A binder to this site on UPF0102 protein P9303_16141 from Prochlorococcus marinus faces two kinds of chemistry at once. The helical part presents a tryptophan among charged side chains, mostly arginines, while the adjoining proline-rich loop offers nonpolar rings and exposed backbone.

Target sequence: MMESTRKGCWGEERVLRLLRRRGWQLVSQRWSCRYGELDLVLEKQQRLLVVEVKSRRSRGLDLWGLSAFNKGKQLRLKRAIGCWLATHPYFAEHSLELVLALVPLPPSRNTLDWIRIDDLDIDAAD

Starting minibinder, 63 residues: QISFDGEEATIKGDPKKLKTVVENFLASFEIPAEVEKLKYGVKTVVAKEDHSLLARYVAEFAN

The predicted pose of the binder on its target:
Amino acid sequence: MMESTRKGCWGEERVLRLLRRRGWQLVSQRWSCRYGELDLVLEKQQRLLVVEVKSRRSRGLDLWGLSAFNKGKQLRLKRAIGCWLATHPYFAEHSLELVLALVPLPPSRNTLDWIRIDDLDIDAAD
Amino acid sequence: QISFDGEEATIKGDPKKLKTVVENFLASFEIPAEVEKLKYGVKTVVAKEDHSLLARYVAEFAN
């Protein structure tokens, strides 16, 4: 069963608009393979940005971003990225950044939190 | 009920509630505009590309 798209729709919409305003172009949205799903994949020059969008309940309590991004989810995400790259060879030489966007539940106007995942190892596609 | 005249959006309803809803929208999407209360609604300025997004937001959060 897919998660309700209403919550993810507004969060992803906020992320997309903020990134597009900053020069990023959407390449894939809600892309899936047998290992998992990627929320947003964007490109800017020679940079590829993978964004996972997660709702947060309130400011100051979102240390849950670290706990909610467990080892199992990281592994599935890493494998999905590998699959994505295998099917999009144009981007093979792009630098890859993975971020977690913590987006307040609407109608909150609080700002987003961005967490870079610097230690994520990306396997080559099988 | 929302109408557009150029970039000017007029939204009919409770002005206090609508001012809050529209301010939340503008802040959420980093749109630098003000919300003016009217007798029976509010008025703001939104670029044409954001008209449908504003209308969807008001429809969802103004009730």
């Amino acid at each position: 069963m897919m998660e309700s798209t209403r919550k993810g729709c507004w969060g992803e919409e906020r992320v997309l608009r903020l990134l597009r305003r900053r020069g990023w172009q959407l390449v894939s949205q809600r892309w899936s393979c047998r290992y998992g799903e990627l929320d947003l994949v964007l490109e800017k020059q020679q940079r590829l940005l993978v964004v996972e969008v997660k709702s947060r309940r309130s400011r100051g309590l979102d240390l849950w971003g670290l706990s909610a991004f467990n080892k199992g989810k990281q592994l599935r995400l890493k494998r999905a990225i590998g699959c994505w790259l295998a099917t999009h060879p144009y981007f093979a030489e792009h630098s890859l950044e993975l971020v977690l966007a913590l987006v307040p539940l609407p109608p909150s106007r609080n700002t987003l939190d961005w967490i870079r995942i610097d230690d994520l190892d990306i396997d080559a596609a099988d | 009920q929302i109408s557009f005249d150029g970039e000017e959006a007029t939204i009919k309803g409770d002005p206090k509630k609508l001012k809050t809803v529209v301010e939340n929208f503008l802040a959420s999407f980093e749109i630098p505009a003000e919300v003016e209360k009217l007798k029976y609604g509010v008025k703001t300025v939104v670029a044409k590309e954001d008209h449908s997004l504003l209308a969807r937001y008001v429809a969802e959060f103004a009730n």

The starting binder met the site with two helices and a loop. Its helix 1 spanned the target's helical arginines and the loop around P107, and its helix 2 gathered around target W10. All structures and binding effects described here were computed, not measured. Each design was made from, and compared with, the best one so far, called the parent.

## Design 1: R56K

Binder R56, in helix 2, lay against target W10. With R56K, the predicted grip on the target neither tightened nor loosened. Lysine kept the contact, suggesting that either long, basic side chain could serve. The starting design remained the parent.

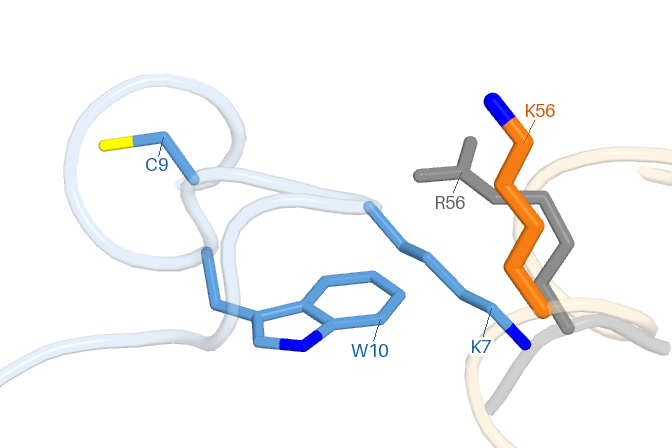
R56K near target K7, C9 and W10, with the old side chain gray, the new one orange and target residues blue. Here and below, any dashes link polar atoms that lie close in one sampled model; the text goes by what most predictions agree on, which may be fewer bonds.

## Design 2: S28Y+E34K

Binder S28, in helix 1, touched target R14 and hydrogen-bonded with R14 and S108, while loop residue E34 had no lasting target contact. With S28Y+E34K, affinity was predicted to rise sharply.

Y28 kept the backbone hydrogen bond to R14, contacted target W10, R14, P104, P106 and S108, and hydrogen-bonded to the P104 backbone. Binder E30 gained a salt bridge to R14, although polar contacts with target R109 were lost. An aromatic ring bridging the target's helix and loop probably explained the gain, but neither mutation was tested alone. This design became the parent.

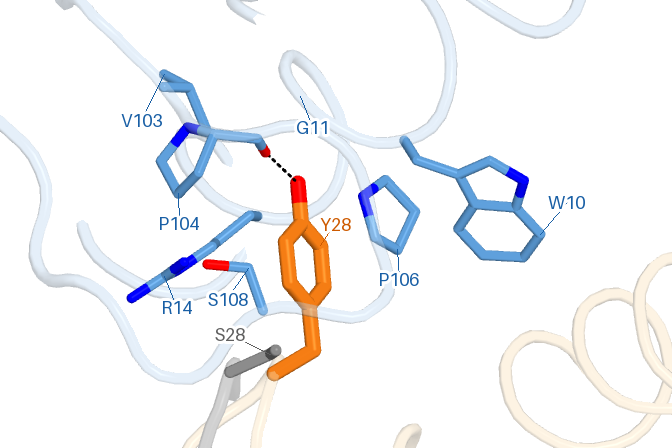
S28Y among target W10, R14, P104, P106 and S108.

## Design 3: N24I+L53F

Binder N24, in helix 1, rested on target P107, and L53, in helix 2, touched target W10 and E13. The predicted binding outlook for N24I+L53F was strongly negative. No reliable bound arrangement emerged, so crowding by the larger phenylalanine remained a conjecture.

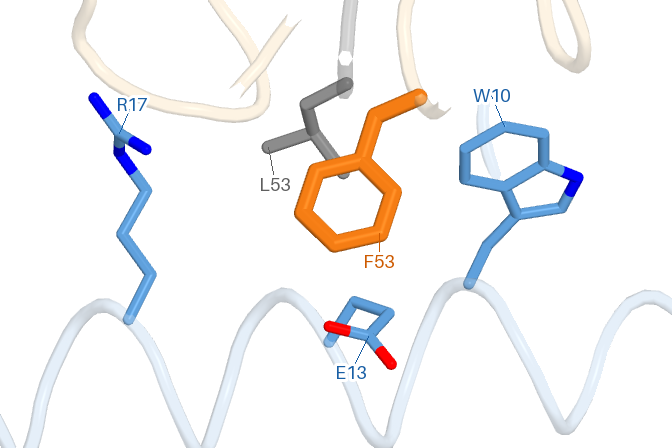
L53F beside target W10, E13 and R17.

## Design 4: A27V+Y28D

In helix 1, binder A27 touched target R109, and Y28 bridged the target's helix and loop. A27V+Y28D gave a much worse predicted binder. V27 lost contact with R109, and D28 engaged only target R14. Its new salt bridge there apparently could not replace the ring's broad packing.

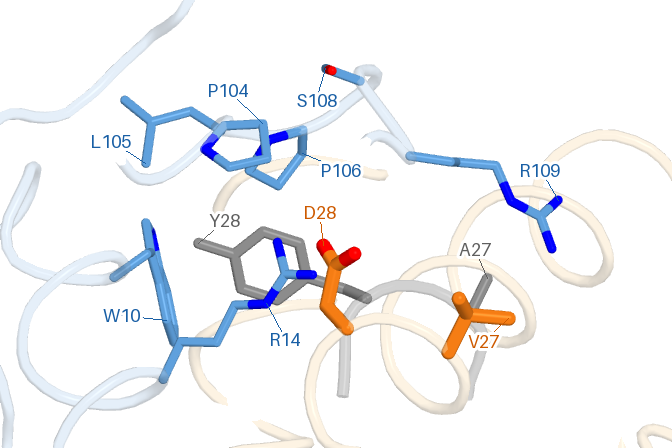
A27V+Y28D with target W10, R14, P104, P106 and R109.

## Design 5: I31Y+E60A

Binder loop residue I31 lay against target R17, while E60, in helix 2, touched and hydrogen-bonded to target W10. The modelled grip of the I31Y+E60A variant was essentially unchanged. Both new residues only grazed the target, but binder L53 gained contact with R17. The old contacts seemed dispensable or compensated, and the parent was retained.

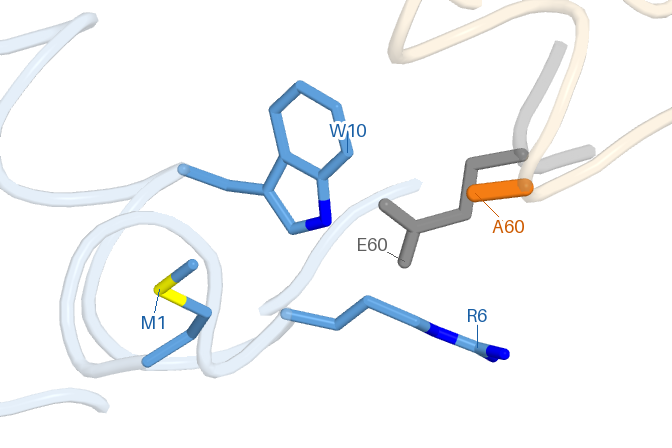
E60A near target M1, R6 and W10.

## Design 6: A27S+E60K

Binder A27 contacted target R109, and E60 hydrogen-bonded to target W10. With A27S+E60K, affinity was expected to fall steeply. Both positions still touched their partners, but the hydrogen bond disappeared and binder R56 came away from W10. Since design 5 tolerated losing that bond, added positive charge near a basic surface, or the polar serine, was a likelier cause.

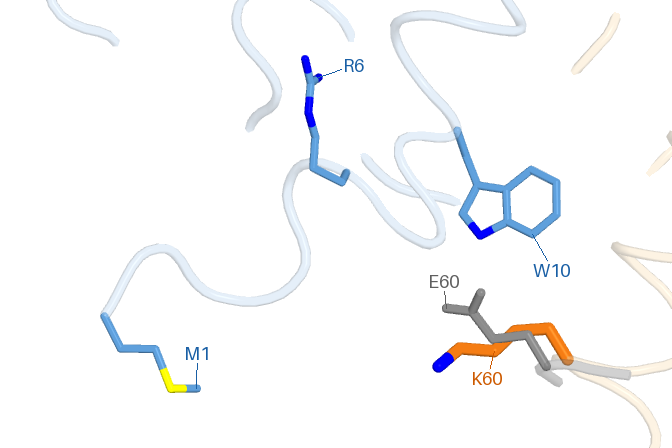
E60K near target M1, R6 and W10.

## Design 7: I31K+R56I

Binder I31 touched target R17, while R56 lay against target W10 and formed a salt bridge with E13. The computed binding outlook for I31K+R56I was strongly negative. The binder could not be placed with confidence. Repulsion between lysine and R17, or loss of the salt bridge, may have contributed.

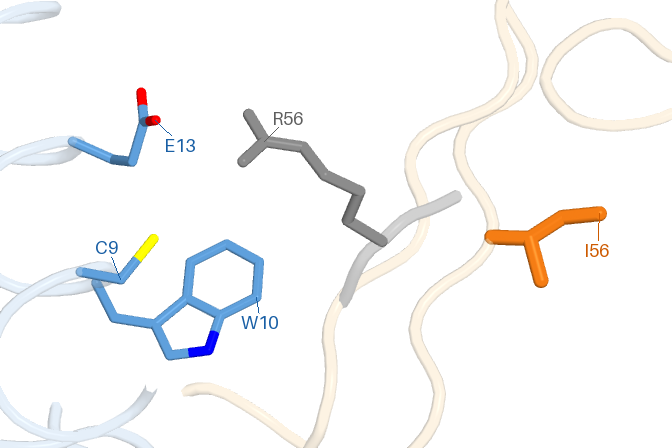
R56I laid onto the parent's pose, with target C9, W10 and E13.

## Design 8: F29Y+L53R

Binder F29, in helix 1, nestled among target W10, E13, R14 and R17, and L53 touched W10 and E13. F29Y+L53R made a far worse binder in the prediction. Neither new residue packed against W10, and binder E60 lost its hydrogen bond to it. R53 paired with E13 but sat near the like-charged R17. Both poorer tryptophan packing and repulsion were plausible causes.

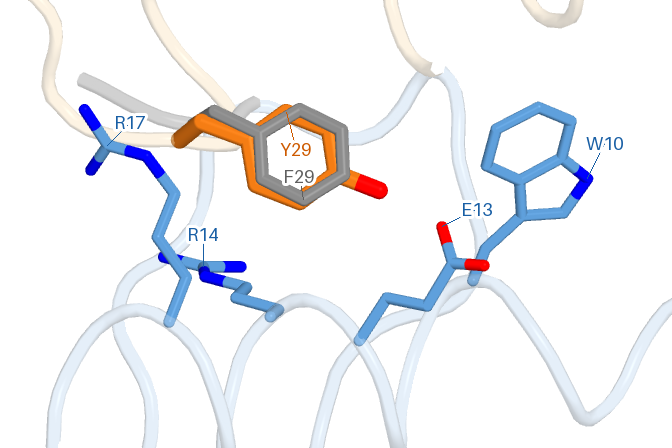
F29Y among target W10, E13, R14 and R17.

## Design 9: N24D

Binder N24 rested on target P107. The predicted grip of the N24D variant tightened. Aspartate made the same contact, so direct contacts did not explain the gain, although its negative charge may have suited the arginine-rich surroundings, including target R109. N24D joined S28Y+E34K in the new parent.

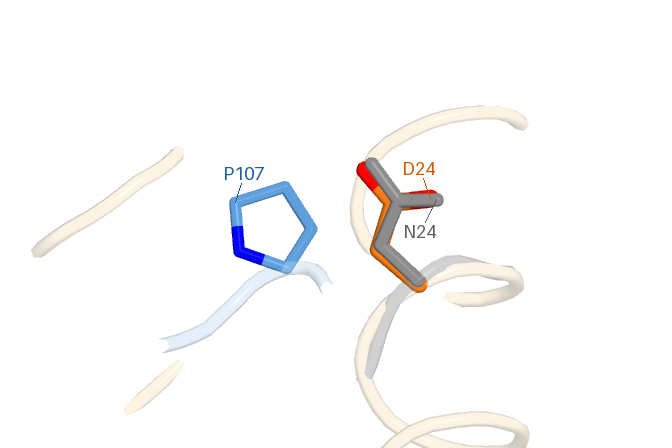
N24D beside target P107.

## Design 10: D24N+E30G

Binder D24 touched target P107, and loop residue E30 formed a salt bridge with target R14. With D24N+E30G, affinity was predicted to fall. N24 still touched P107, whereas G30 made no lasting contact. Reversing the previous gain could by itself account for the decline, leaving the value of the salt bridge uncertain.

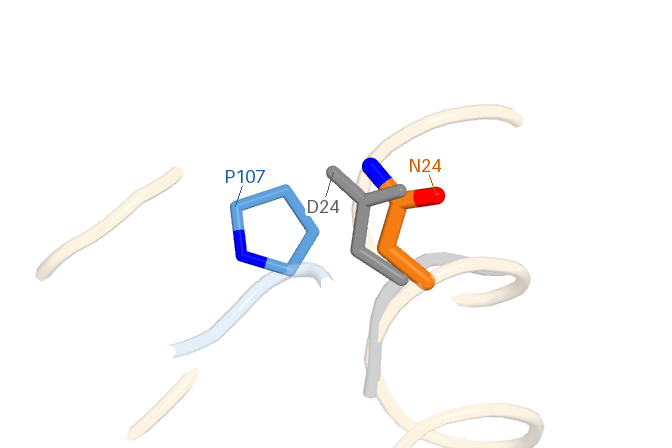
D24N beside target P107.

## Design 11: F29R

Binder F29 lay among target W10, E13, R14 and R17. The modelled binding outlook for F29R was strongly negative, and no dependable pose was found. The mutation probably removed important aromatic packing while bringing a positive charge close to two target arginines.

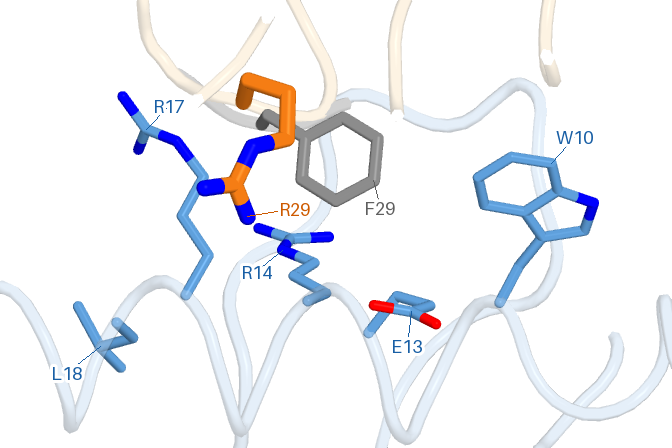
F29R laid onto the parent's pose, with target W10, E13, R14, R17 and L18.

## Design 12: Y28V+I31N

Binder Y28 contacted target W10, R14, P104 to P106 and S108, while I31 touched target R17. Y28V+I31N yielded a much weaker predicted binder. The pose shifted, leaving V28 against only target R14 and R109, and N31 brushing R21. New salt bridges formed elsewhere, but valine seemed too short to fill the space the tyrosine had occupied. I31N may have shared the blame.

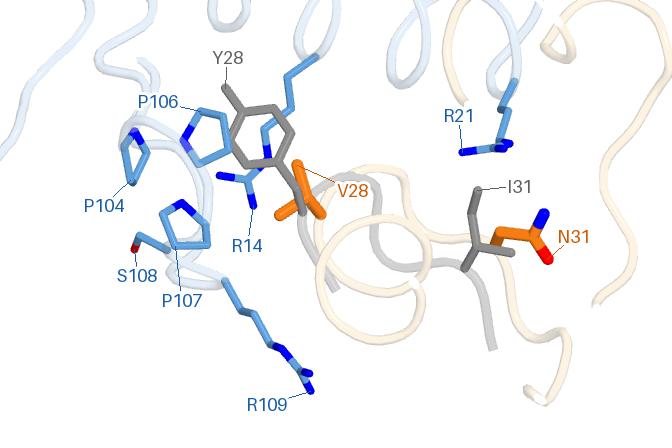
Y28V+I31N with target R14, R21, P104, P106 and R109.

## Design 13: E30L+D50N

Binder E30 and helix 2 residue D50 formed salt bridges with target R14 and R17, respectively. The computed grip of the E30L+D50N variant loosened. L30 only skimmed target L18 and R21, N50 held R17 by a hydrogen bond alone, and binder R56 lost its contacts. Removing two acids probably weakened the charge match to the target helix.

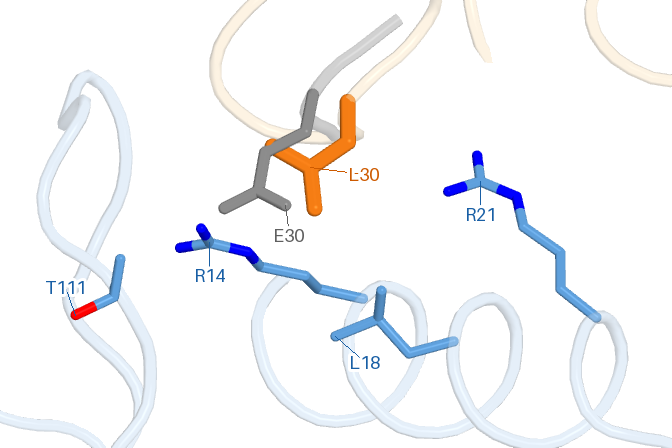
E30L near target R14, L18, R21 and T111.

## Design 14: Y40N

Binder Y40 sat in a loop without persistent target contact. With Y40N, affinity was expected to hold steady. Asparagine also stayed clear of the target, consistent with a position outside the interface. The mutation was not carried forward.

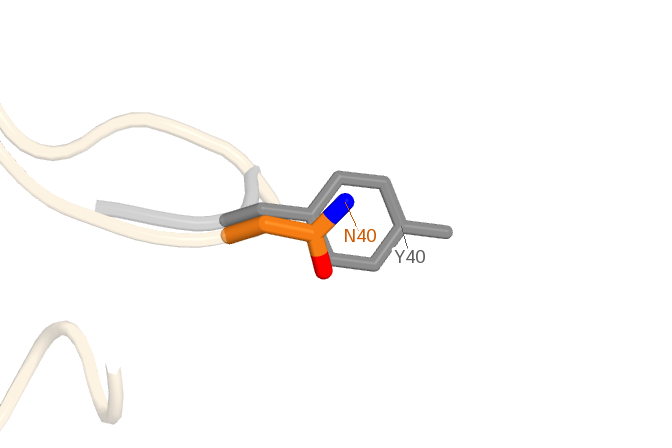
Y40N, with no target residue close enough to be drawn.

## Design 15: F29L

The ring of binder F29 touched target W10, E13, R14 and R17. The predicted binding outlook for F29L was strongly negative. Leucine reached all of these except W10, and binder Y28, D50 and R56 also lost contacts. Tyrosine had likewise missed W10 in design 8, suggesting that the position needed phenylalanine's particular fit beyond simple hydrophobicity or aromaticity.

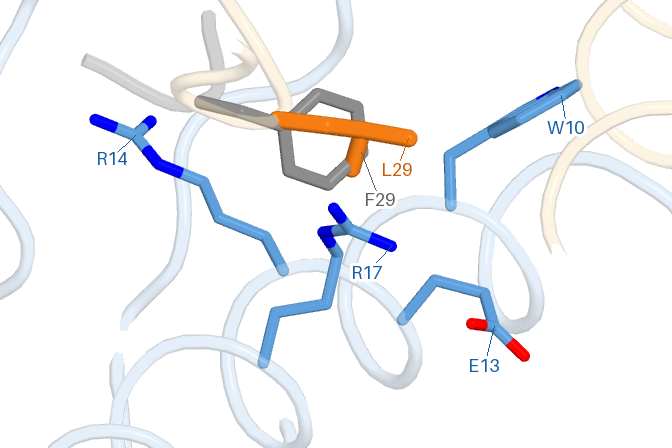
F29L among target W10, E13, R14 and R17.

## Design 16: Y57F

Binder Y57, in helix 2, lay against target W10 and P106. Y57F produced a worse predicted binder. Phenylalanine kept both contacts, although binder Y28 no longer touched target S108. The contacts did not clearly explain why the hydroxyl mattered.

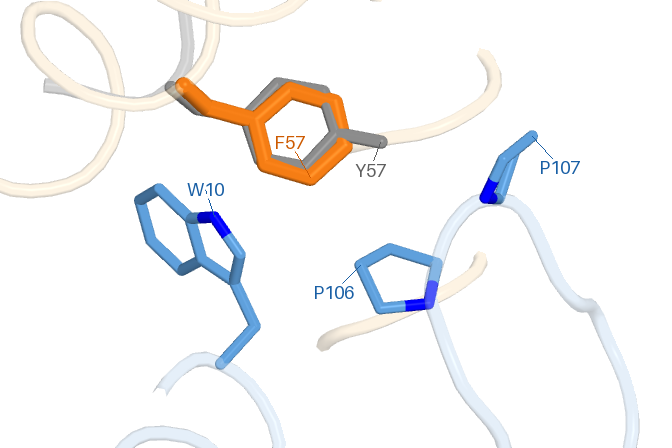
Y57F beside target W10, P106 and P107.

## Final design and site preferences

Design 9, carrying N24D+S28Y+E34K, was the best overall. It was predicted to bind far better than the starting design, and its interface was modelled with confidence.

Final sequence: QISFDGEEATIKGDPKKLKTVVEDFLAYFEIPAKVEKLKYGVKTVVAKEDHSLLARYVAEFAN

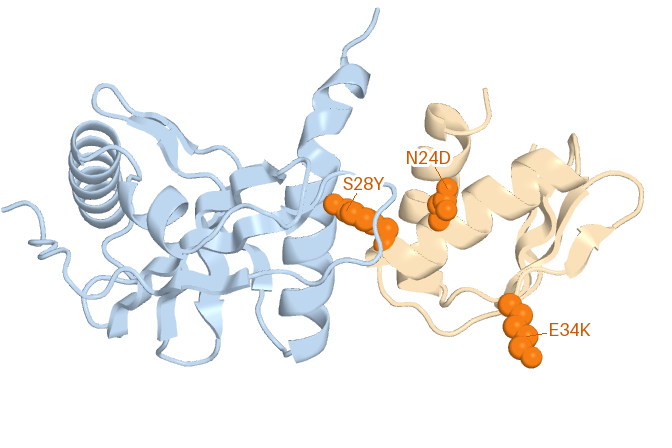
The final complex, with the target pale blue, the binder pale orange and the side chains of N24D+S28Y+E34K as orange spheres.

The predictions favored an aromatic center on binder helix 1, with tyrosine at 28 to span the target's helix and proline-rich loop, and phenylalanine at 29 to fit between target W10 and the neighboring charged side chains. On helix 2, L53, R56, Y57, E60 and F61 completed the packing around W10. Tyrosine was preferred to phenylalanine at 57, while lysine at 56 and alanine at 60 were tolerated in the backgrounds tested.

Around this center, the predictions favored acids facing the basic target: aspartate at binder position 24 and, on less direct evidence, E30 and D50 opposite target R14 and R17. They disfavored every replacement tried for F29, designs with smaller side chains at 28, and designs that added positive charge at 29, 31, 53 or 60, although most of these changes came in pairs. New salt bridges did not rescue predicted binding in any design that lost aromatic packing against target W10.